Tuning a minibinder against sulfate adenylyltransferase subunit 1

The target sequence comes from sulfate adenylyltransferase subunit 1 of Vibrionaceae: MAQSEVPLSDQLLADVVWMAESPLEVGRQYDIKVAGKKTVGTFTAIRHQVDINNLQTFSVESLALNGIGLCELNLTESIAVDAYKQCPDTGGFIIIDRLTNVTVGAGMIREALSAPVSEGRTDISAFEVELNALIRKHFPHWDAKDISKLLG

The starting design is a helical minibinder of 69 residues: PLEALANLIEKVLEARKKNGKNSEEADELLEILFRIFEILIRDDDDDDDEEGEEAKEIYAILKKKYEES

Co-folded model of the target and the binder:
């Protein structure tokens, strides 16, 4: 199976408002509701939090209650990204804790950080992509096709 | 959650006044917060009860404050 950084990965940059007493946990799986559909998402980074009193940004490791931050989010399904690209007004999402089913935050997708990967013909692993790239780099006379373009 | 978001918007509106000449950051933040408010209203509006009407009134009041400032 390909490494998780890949899947299909809808790596997104989003503005997030946190609304729960339990702080945002990077690496924790949450339910993400976008356009009426739920998918599973994991926050992979918090780029900064905004100080609402002076509007400056600062680094944090977690987003606490009433915190506003710019976060990187990975979704396991590409449905939300496809909807966003079609209509940017569908970039809003609700964050739901999977254990309690309580809304813990909400956000707006700012941009996609990686091209979405179609699930169709994409059983190609990250190892195979890396190997292909090495072959193309060191053996250009073999004229190997760039298989990264077959991912989507 | 809407009450907390409303308070957050009011705080940003106040900070916007204090930072008047550099309010572009505040404007961007407010646009995001209002869009999030709309999303939460829409999600709650699956019910046709009166709670959805109160949220819409709060939204309108805050939006008017933003437009007047």
């Amino acid at each position: 199976m390909a490494q998780s950084e890949v899947p299909l990965s809808d790596q997104l940059l989003a503005d997030v408002v946190w609304m729960a007493e339990s702080p945002l946990e990077v690496g924790r799986q949450y339910d993400i509701k976008v356009a009426g559909k739920k998918t599973v998402g994991t926050f992979t980074a918090i780029r900064h939090q905004v100080d609402i009193n002076n509007l400056q940004t600062f680094s944090v490791e977690s987003l606490a209650l009433n915190g506003i931050g710019l976060c990187e989010l990975n979704l396991t399904e590409s449905i939300a990204v496809d909807a966003y690209k079609q209509c940017p007004d569908t970039g809003g999402f609700i964050i739901i804790d999977r254990l309690t089913n309580v809304t813990v935050g909400a956000g707006m997708i700012r941009e996609a950080l990686s091209a979405p990967v179609s699930e169709g013909r994409t059983d190609i692993s990250a190892f195979e992509v890396e190997l292909n790239a090495l072959i193309r780099k060191h053996f250009p006379h073999w004229d190997a096709k760039d298989i990264s373009k077959l991912l989507g | 959650p809407l009450e907390a978001l409303a308070n957050l918007i009011e705080k940003v509106l106040e900070a916007r006044k204090k930072n008047g000449k550099n309010s572009e950051e505040a404007d961007e933040l407010l646009e995001i917060l209002f869009r999030i408010f709309e999303i939460l209203i829409r999600d709650d509006d699956d019910d046709d009860d009166e709670e959805g009407e109160e949220a819409k009134e709060i939204y309108a009041i805050l939006k008017k404050k933003y437009e007047e400032s």

The site is a largely hydrophobic stretch of strands and loops. The binder's first helix rests against target I52 and I68. Its second crosses target V17, I68, I94 and A106 through M108, with salt bridges from binder R35 to target D89 and from binder D43 to target K33. All structures and binding changes here are computed, and none has been measured.

True or false: with E25Y and L29A, the binder is predicted to bind less well than the starting design? True, it does worse. The tyrosine settles against target L55, which the glutamate only grazed, but alanine loses the leucine's contact with target I68. That loss may outweigh both the tyrosine's packing and a new contact between binder L33 and target V17.

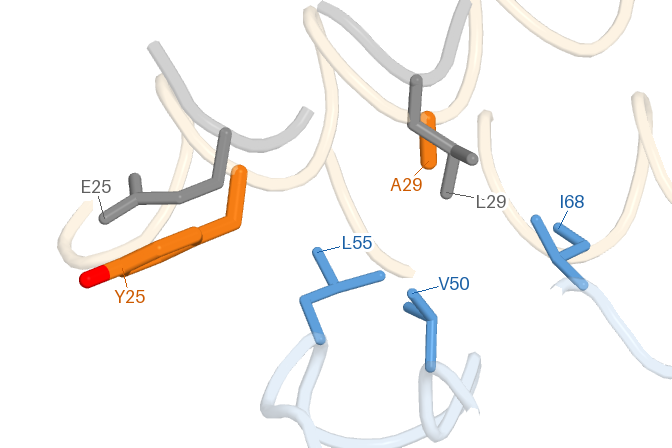
L29A and E25Y near target V50, L55 and I68, with old side chains gray, new ones orange and target residues blue. In every panel, a dashed line is a polar contact in that particular model; a bond that most other predictions lack is treated as absent in the text.

Which way does predicted binding move with L33M and I39A? It stays about level, so the starting design stands. Methionine keeps the leucine's contact with target I68, while alanine holds target G92 but gives up I94 and M108. Other contacts shift too, and they do not explain why the lost packing costs so little.

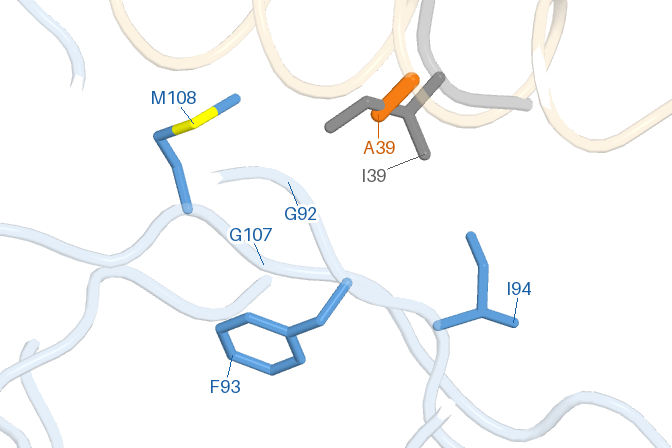
I39A beside target G92, I94 and M108.

Would you expect I32R and I36Y to push the modelled affinity up or down? Neither, it seems. The tyrosine keeps the isoleucine's contacts and adds others, including hydrogen bonds to the backbone of target D15 and V16. The arginine reaches target M108 but sits near target R110, where repulsion may cancel the gains.

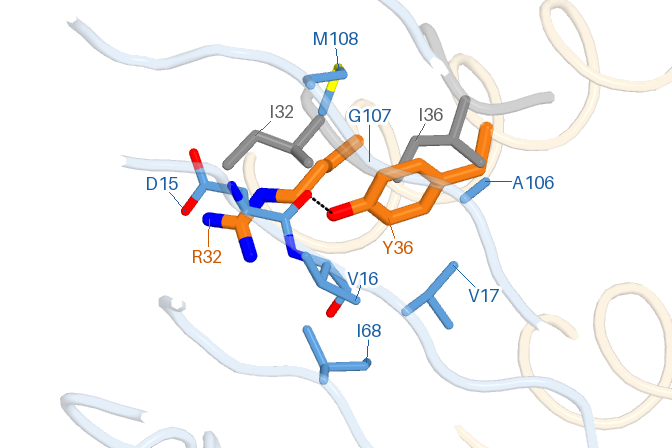
I36Y and I32R with target D15, V16, V17 and M108.

Is the combined effect of K11R, A15V and I32L on predicted affinity enhancing, neutral or detrimental? Enhancing, and this becomes the best design so far. Arginine stays on target I52, valine packs against target N53 and L55 where alanine made only glancing contacts, and leucine adds target M108 alongside D15. Binder E25 also meets target L55. Fuller packing probably helps, though no single mutation can take the credit.

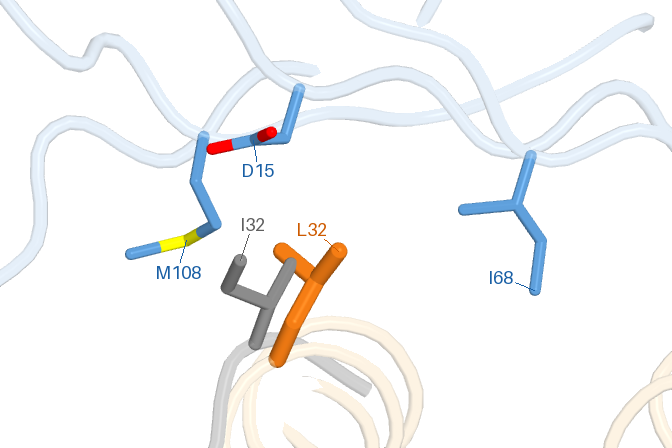
I32L among target D15, I68 and M108.

Should a candidate with R11W and V15F bind worse than the best design so far? Yes, it is predicted to be weaker. Tryptophan lies on target I52 as arginine did, and phenylalanine adds target N54 to the valine's N53 and L55. The contacts show no obvious loss, although two large rings may fit awkwardly against this loop.

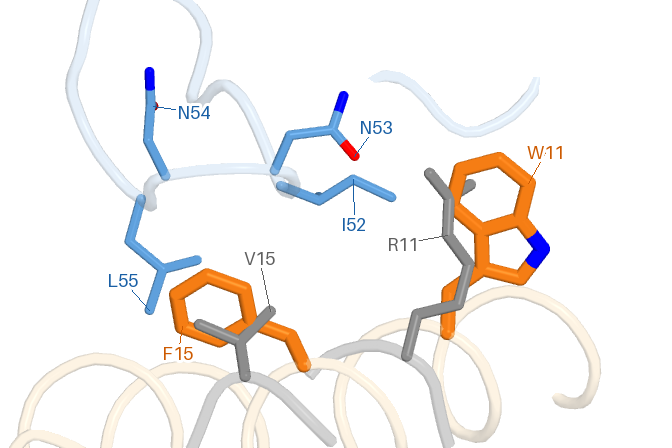
V15F and R11W along target I52 through L55.

Does a candidate with R11I and N19I retain, exceed or fall short of the predicted binding of the best design so far? It retains it, and neither mutation is kept. Binder I11 still touches target I52, suggesting that this contact needs no charge. Binder I19 packs against target L55, which the asparagine only brushed, without evident benefit.

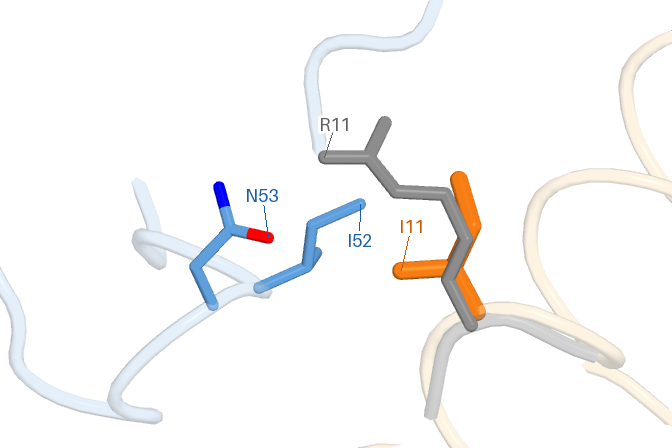
R11I next to target I52 and N53.

True or false: V12A and L29I weaken predicted binding relative to the best design so far? False, it holds about steady. Alanine still reaches target I52, and the change at binder position 29 trades target I68 for V50 and I52. One hydrophobic contact seems able to stand in for another.

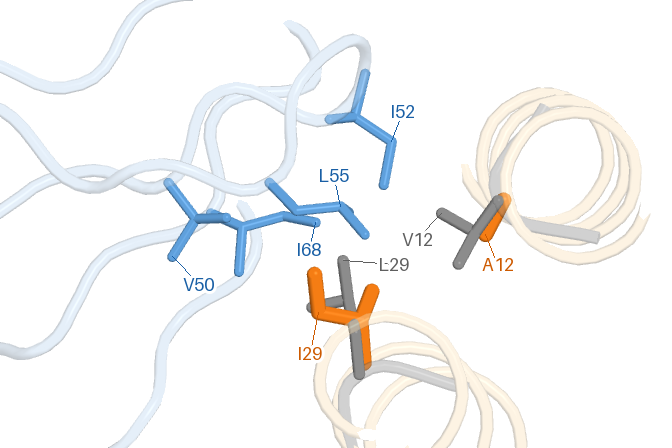
L29I and V12A facing target V50, I52 and I68.

In which direction do I39V and D43H take the computed binding? Nowhere much. Valine keeps target G92 and I94 and adds F93, while histidine stays on target I94 but loses the aspartate's salt bridge to target K33. Either the bridge is worth little or the new packing offsets its loss.

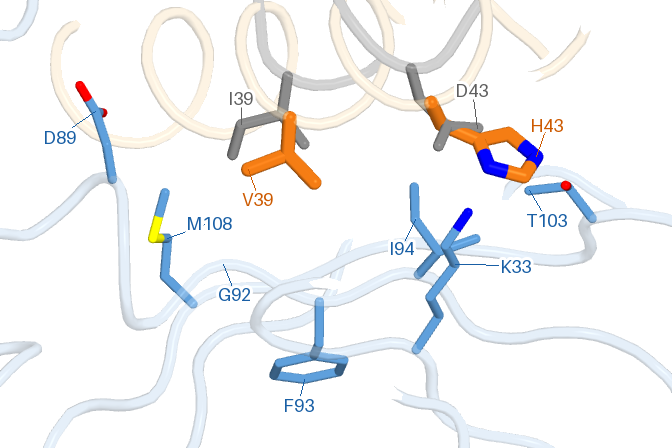
I39V and D43H with target K33, G92, F93 and I94.

What is your guess for R35H with I39V: does predicted affinity rise or fall? Apparently neither. Histidine rests on target M108 as arginine did, and valine preserves the isoleucine's contacts with target G92 and I94. Unchanged partners fit the level result.

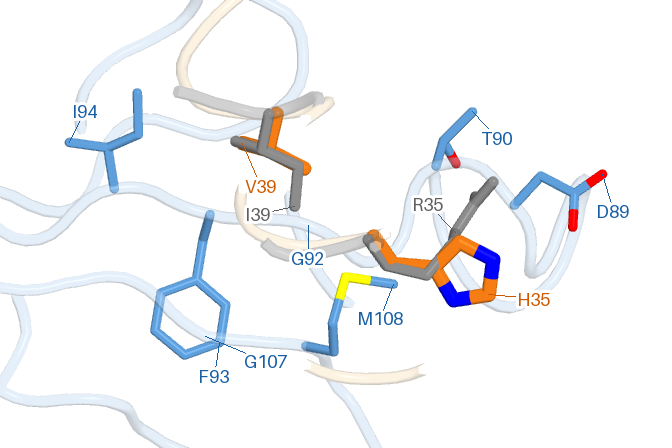
I39V and R35H near target D89, G92, I94 and M108.

How would you classify L5D, L32M and R35E together: helpful, neutral or harmful to modelled binding? Neutral. Binder position 5 hardly engages the target before or after, and methionine adds target V17 to the leucine's D15 and M108. Glutamate keeps the contact with target M108 despite the reversed charge, which suggests that binder position 35 need not be positive.

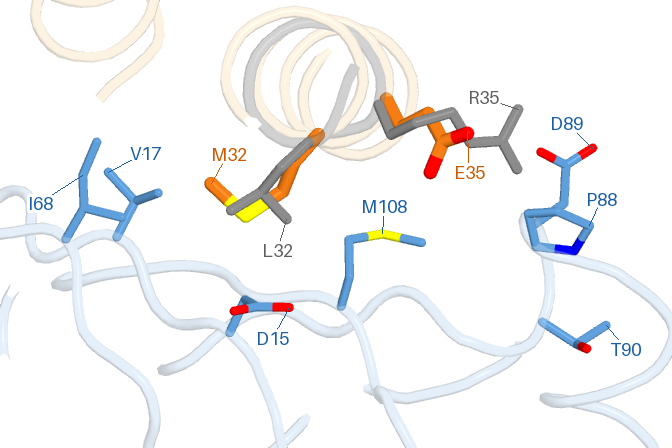
L32M and R35E beside target D15, V17, D89 and M108.

Is a candidate carrying R11Y and L29F expected to bind worse than the best design so far? Yes, far worse. Yet tyrosine keeps target I52 and hydrogen bonds to N53, while phenylalanine adds target V50 and L55 to I68. These contacts do not account for the drop. One possibility is that the rings strain the fit between helices and target.

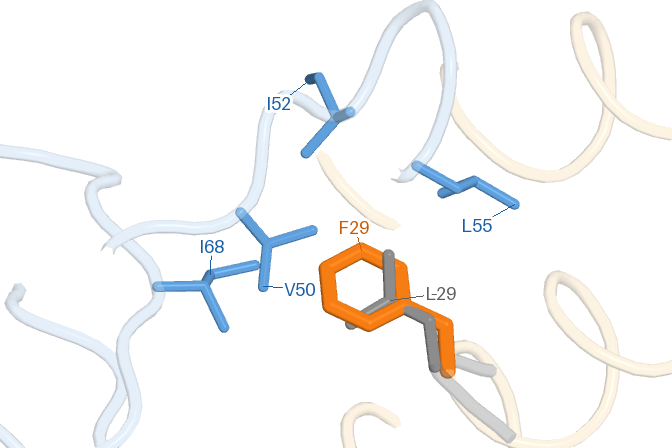
L29F among target V50, I52, L55 and I68.

With V15I and R35S, does predicted binding match, beat or trail that of the best design so far? It roughly matches it. Isoleucine keeps the valine's contact with target N53 and exchanges L55 for I52. Serine still touches target M108, another sign that the long arginine is dispensable.

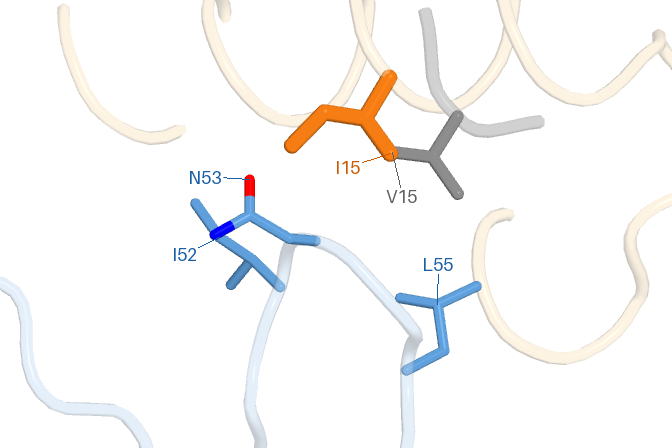
V15I against target I52, N53 and L55.

True or false: A4V and E25I leave the binder with lower predicted affinity than the best design so far? False, it improves, and both mutations are carried forward. Valine packs against target M19 and N66, where alanine only skimmed N66. Isoleucine replaces a charged side chain on target L55, and binder L29 picks up target V50. Better hydrophobic cover at both ends of the site is a plausible reason.

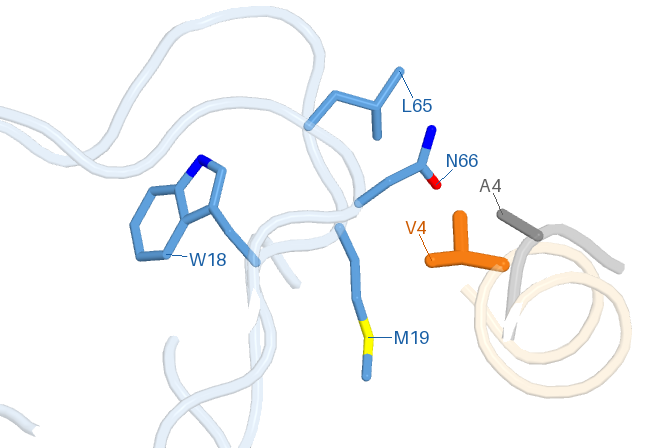
A4V near target W18, M19, L65 and N66.

Which way does modelled binding go with L2P and N22L? Upward, making this the best design so far. Binder position 2 has no lasting target contact in either form, but leucine packs against target N54 and L55, where the asparagine had no stable partner. That looks the likelier cause, although the proline is not tested alone. Elsewhere, binder L8, I39 and L40 gain target I52, M108 and A106 respectively, while binder L29 loses target V50.

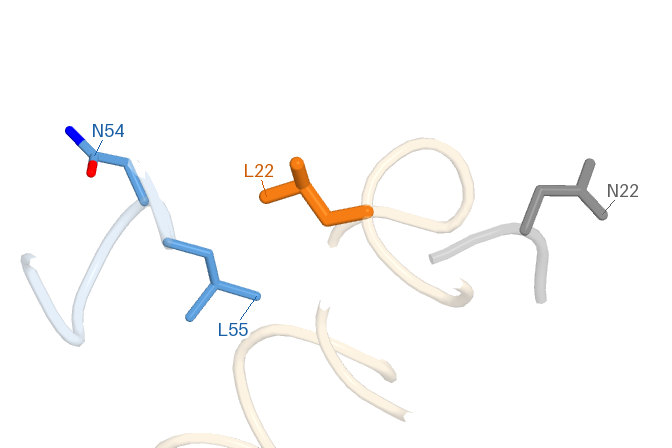
N22L beside target N54 and L55, with the old binder laid onto the new pose.

Do you think L5R and I36Q push the predicted affinity up or down? Down, by a long way. Binder L5 had covered target V17 and M19, and binder I36 had lain over target A106 and G107. The candidate cannot be placed reliably, so its contacts are unknown, but burying charged or polar groups on this nonpolar surface is probably costly.

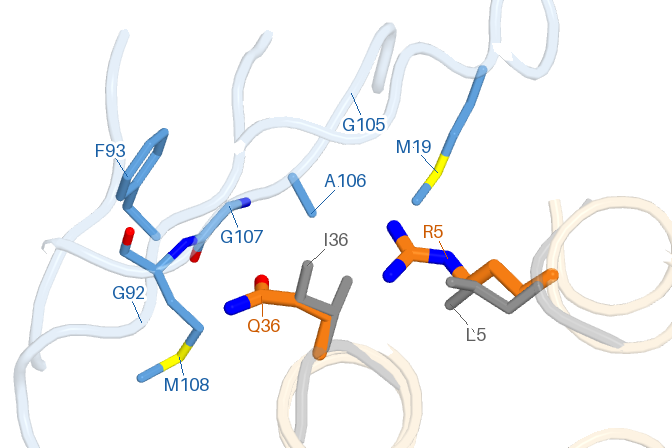
I36Q and L5R laid onto the earlier design's pose, near target M19, A106 and G107.

Are P1S and L5F enhancing, neutral or detrimental for computed affinity? Neutral, so they are left behind. Phenylalanine covers target V17 and M19 just as leucine did. Serine loosens the proline's contact with target M19, and binder R35 slips off target M108, with no apparent net cost.

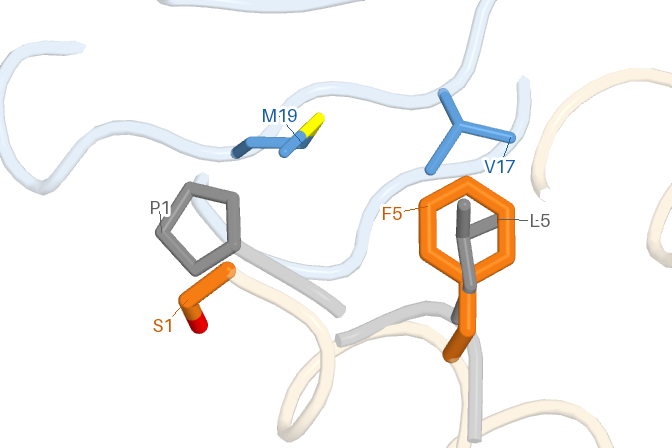
L5F and P1S over target V17 and M19.

Should we expect L22F, L29E and L32H to give weaker binding than the best design so far? Yes, the prediction is much weaker. The three leucines had packed against target N54 and L55, I68, and D15 and M108 respectively. No trustworthy arrangement emerges for their replacements. A charge beside target I68 is a reasonable suspect, though any of the three could contribute.

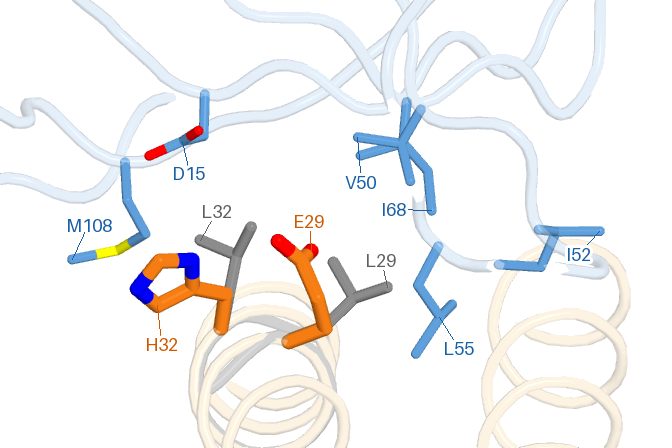
L32H and L29E laid onto the earlier design's pose, near target D15, I68 and M108.

Does a candidate with D46E and G52L keep, exceed or fall below the predicted binding of the best design so far? It keeps about the same level and is not adopted. Glutamate just grazes target T103, where aspartate had no steady partner, and binder position 52, in the third helix, stays out of the interface.

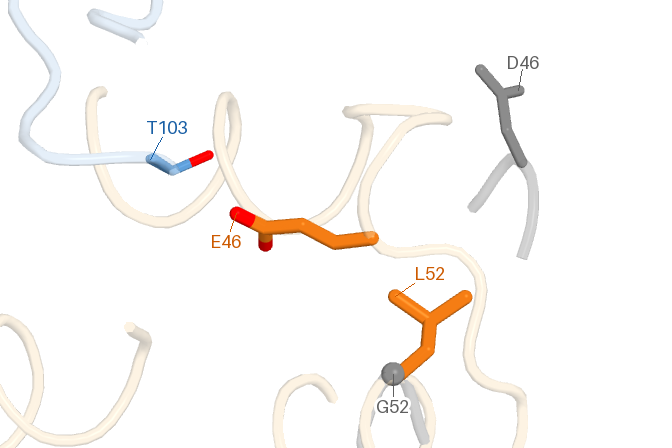
D46E and G52L with target T103, the old binder laid onto the new pose.

The best design overall carries L2P, A4V, K11R, A15V, N22L, E25I and I32L, and is predicted to bind far better than the start, with a confidently modelled interface: PPEVLANLIERVLEVRKKNGKLSEIADELLELLFRIFEILIRDDDDDDDEEGEEAKEIYAILKKKYEES

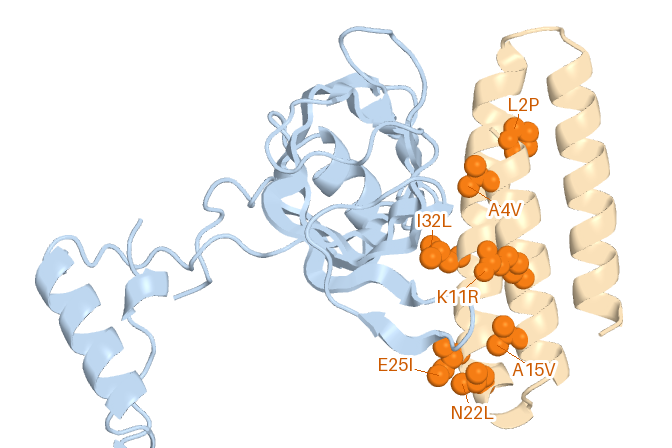
The final complex, with the target pale blue, the binder pale orange and side chains that differ from the start as orange spheres.

For this target, the predictions favor a broad face of medium-sized aliphatic side chains. Binder L8, V12, L29 and L33 cover target I52 and I68, while binder L32, I36, I39 and L40 cover the strands around target I94 and A106 through M108. The improved candidates extend that face, with binder V4 on target M19 and N66, and binder V15, L22 and I25 around target L55. Charge seems to matter less: the final model has salt bridges from binder R35 and D43, yet candidates replacing either hold level.

The predictions disfavor candidates with alanine, phenylalanine or glutamate at binder position 29, where leucine or isoleucine fits, as well as those with aromatic rings at 11 or 15 or with L5R and I36Q together. These mutations all came with others, so individual blame is uncertain. Rings are tolerated at binder positions 5 and 36, but the predicted gains come in candidates that place valine, leucine or isoleucine against lightly covered hydrophobic residues at the edges of the site.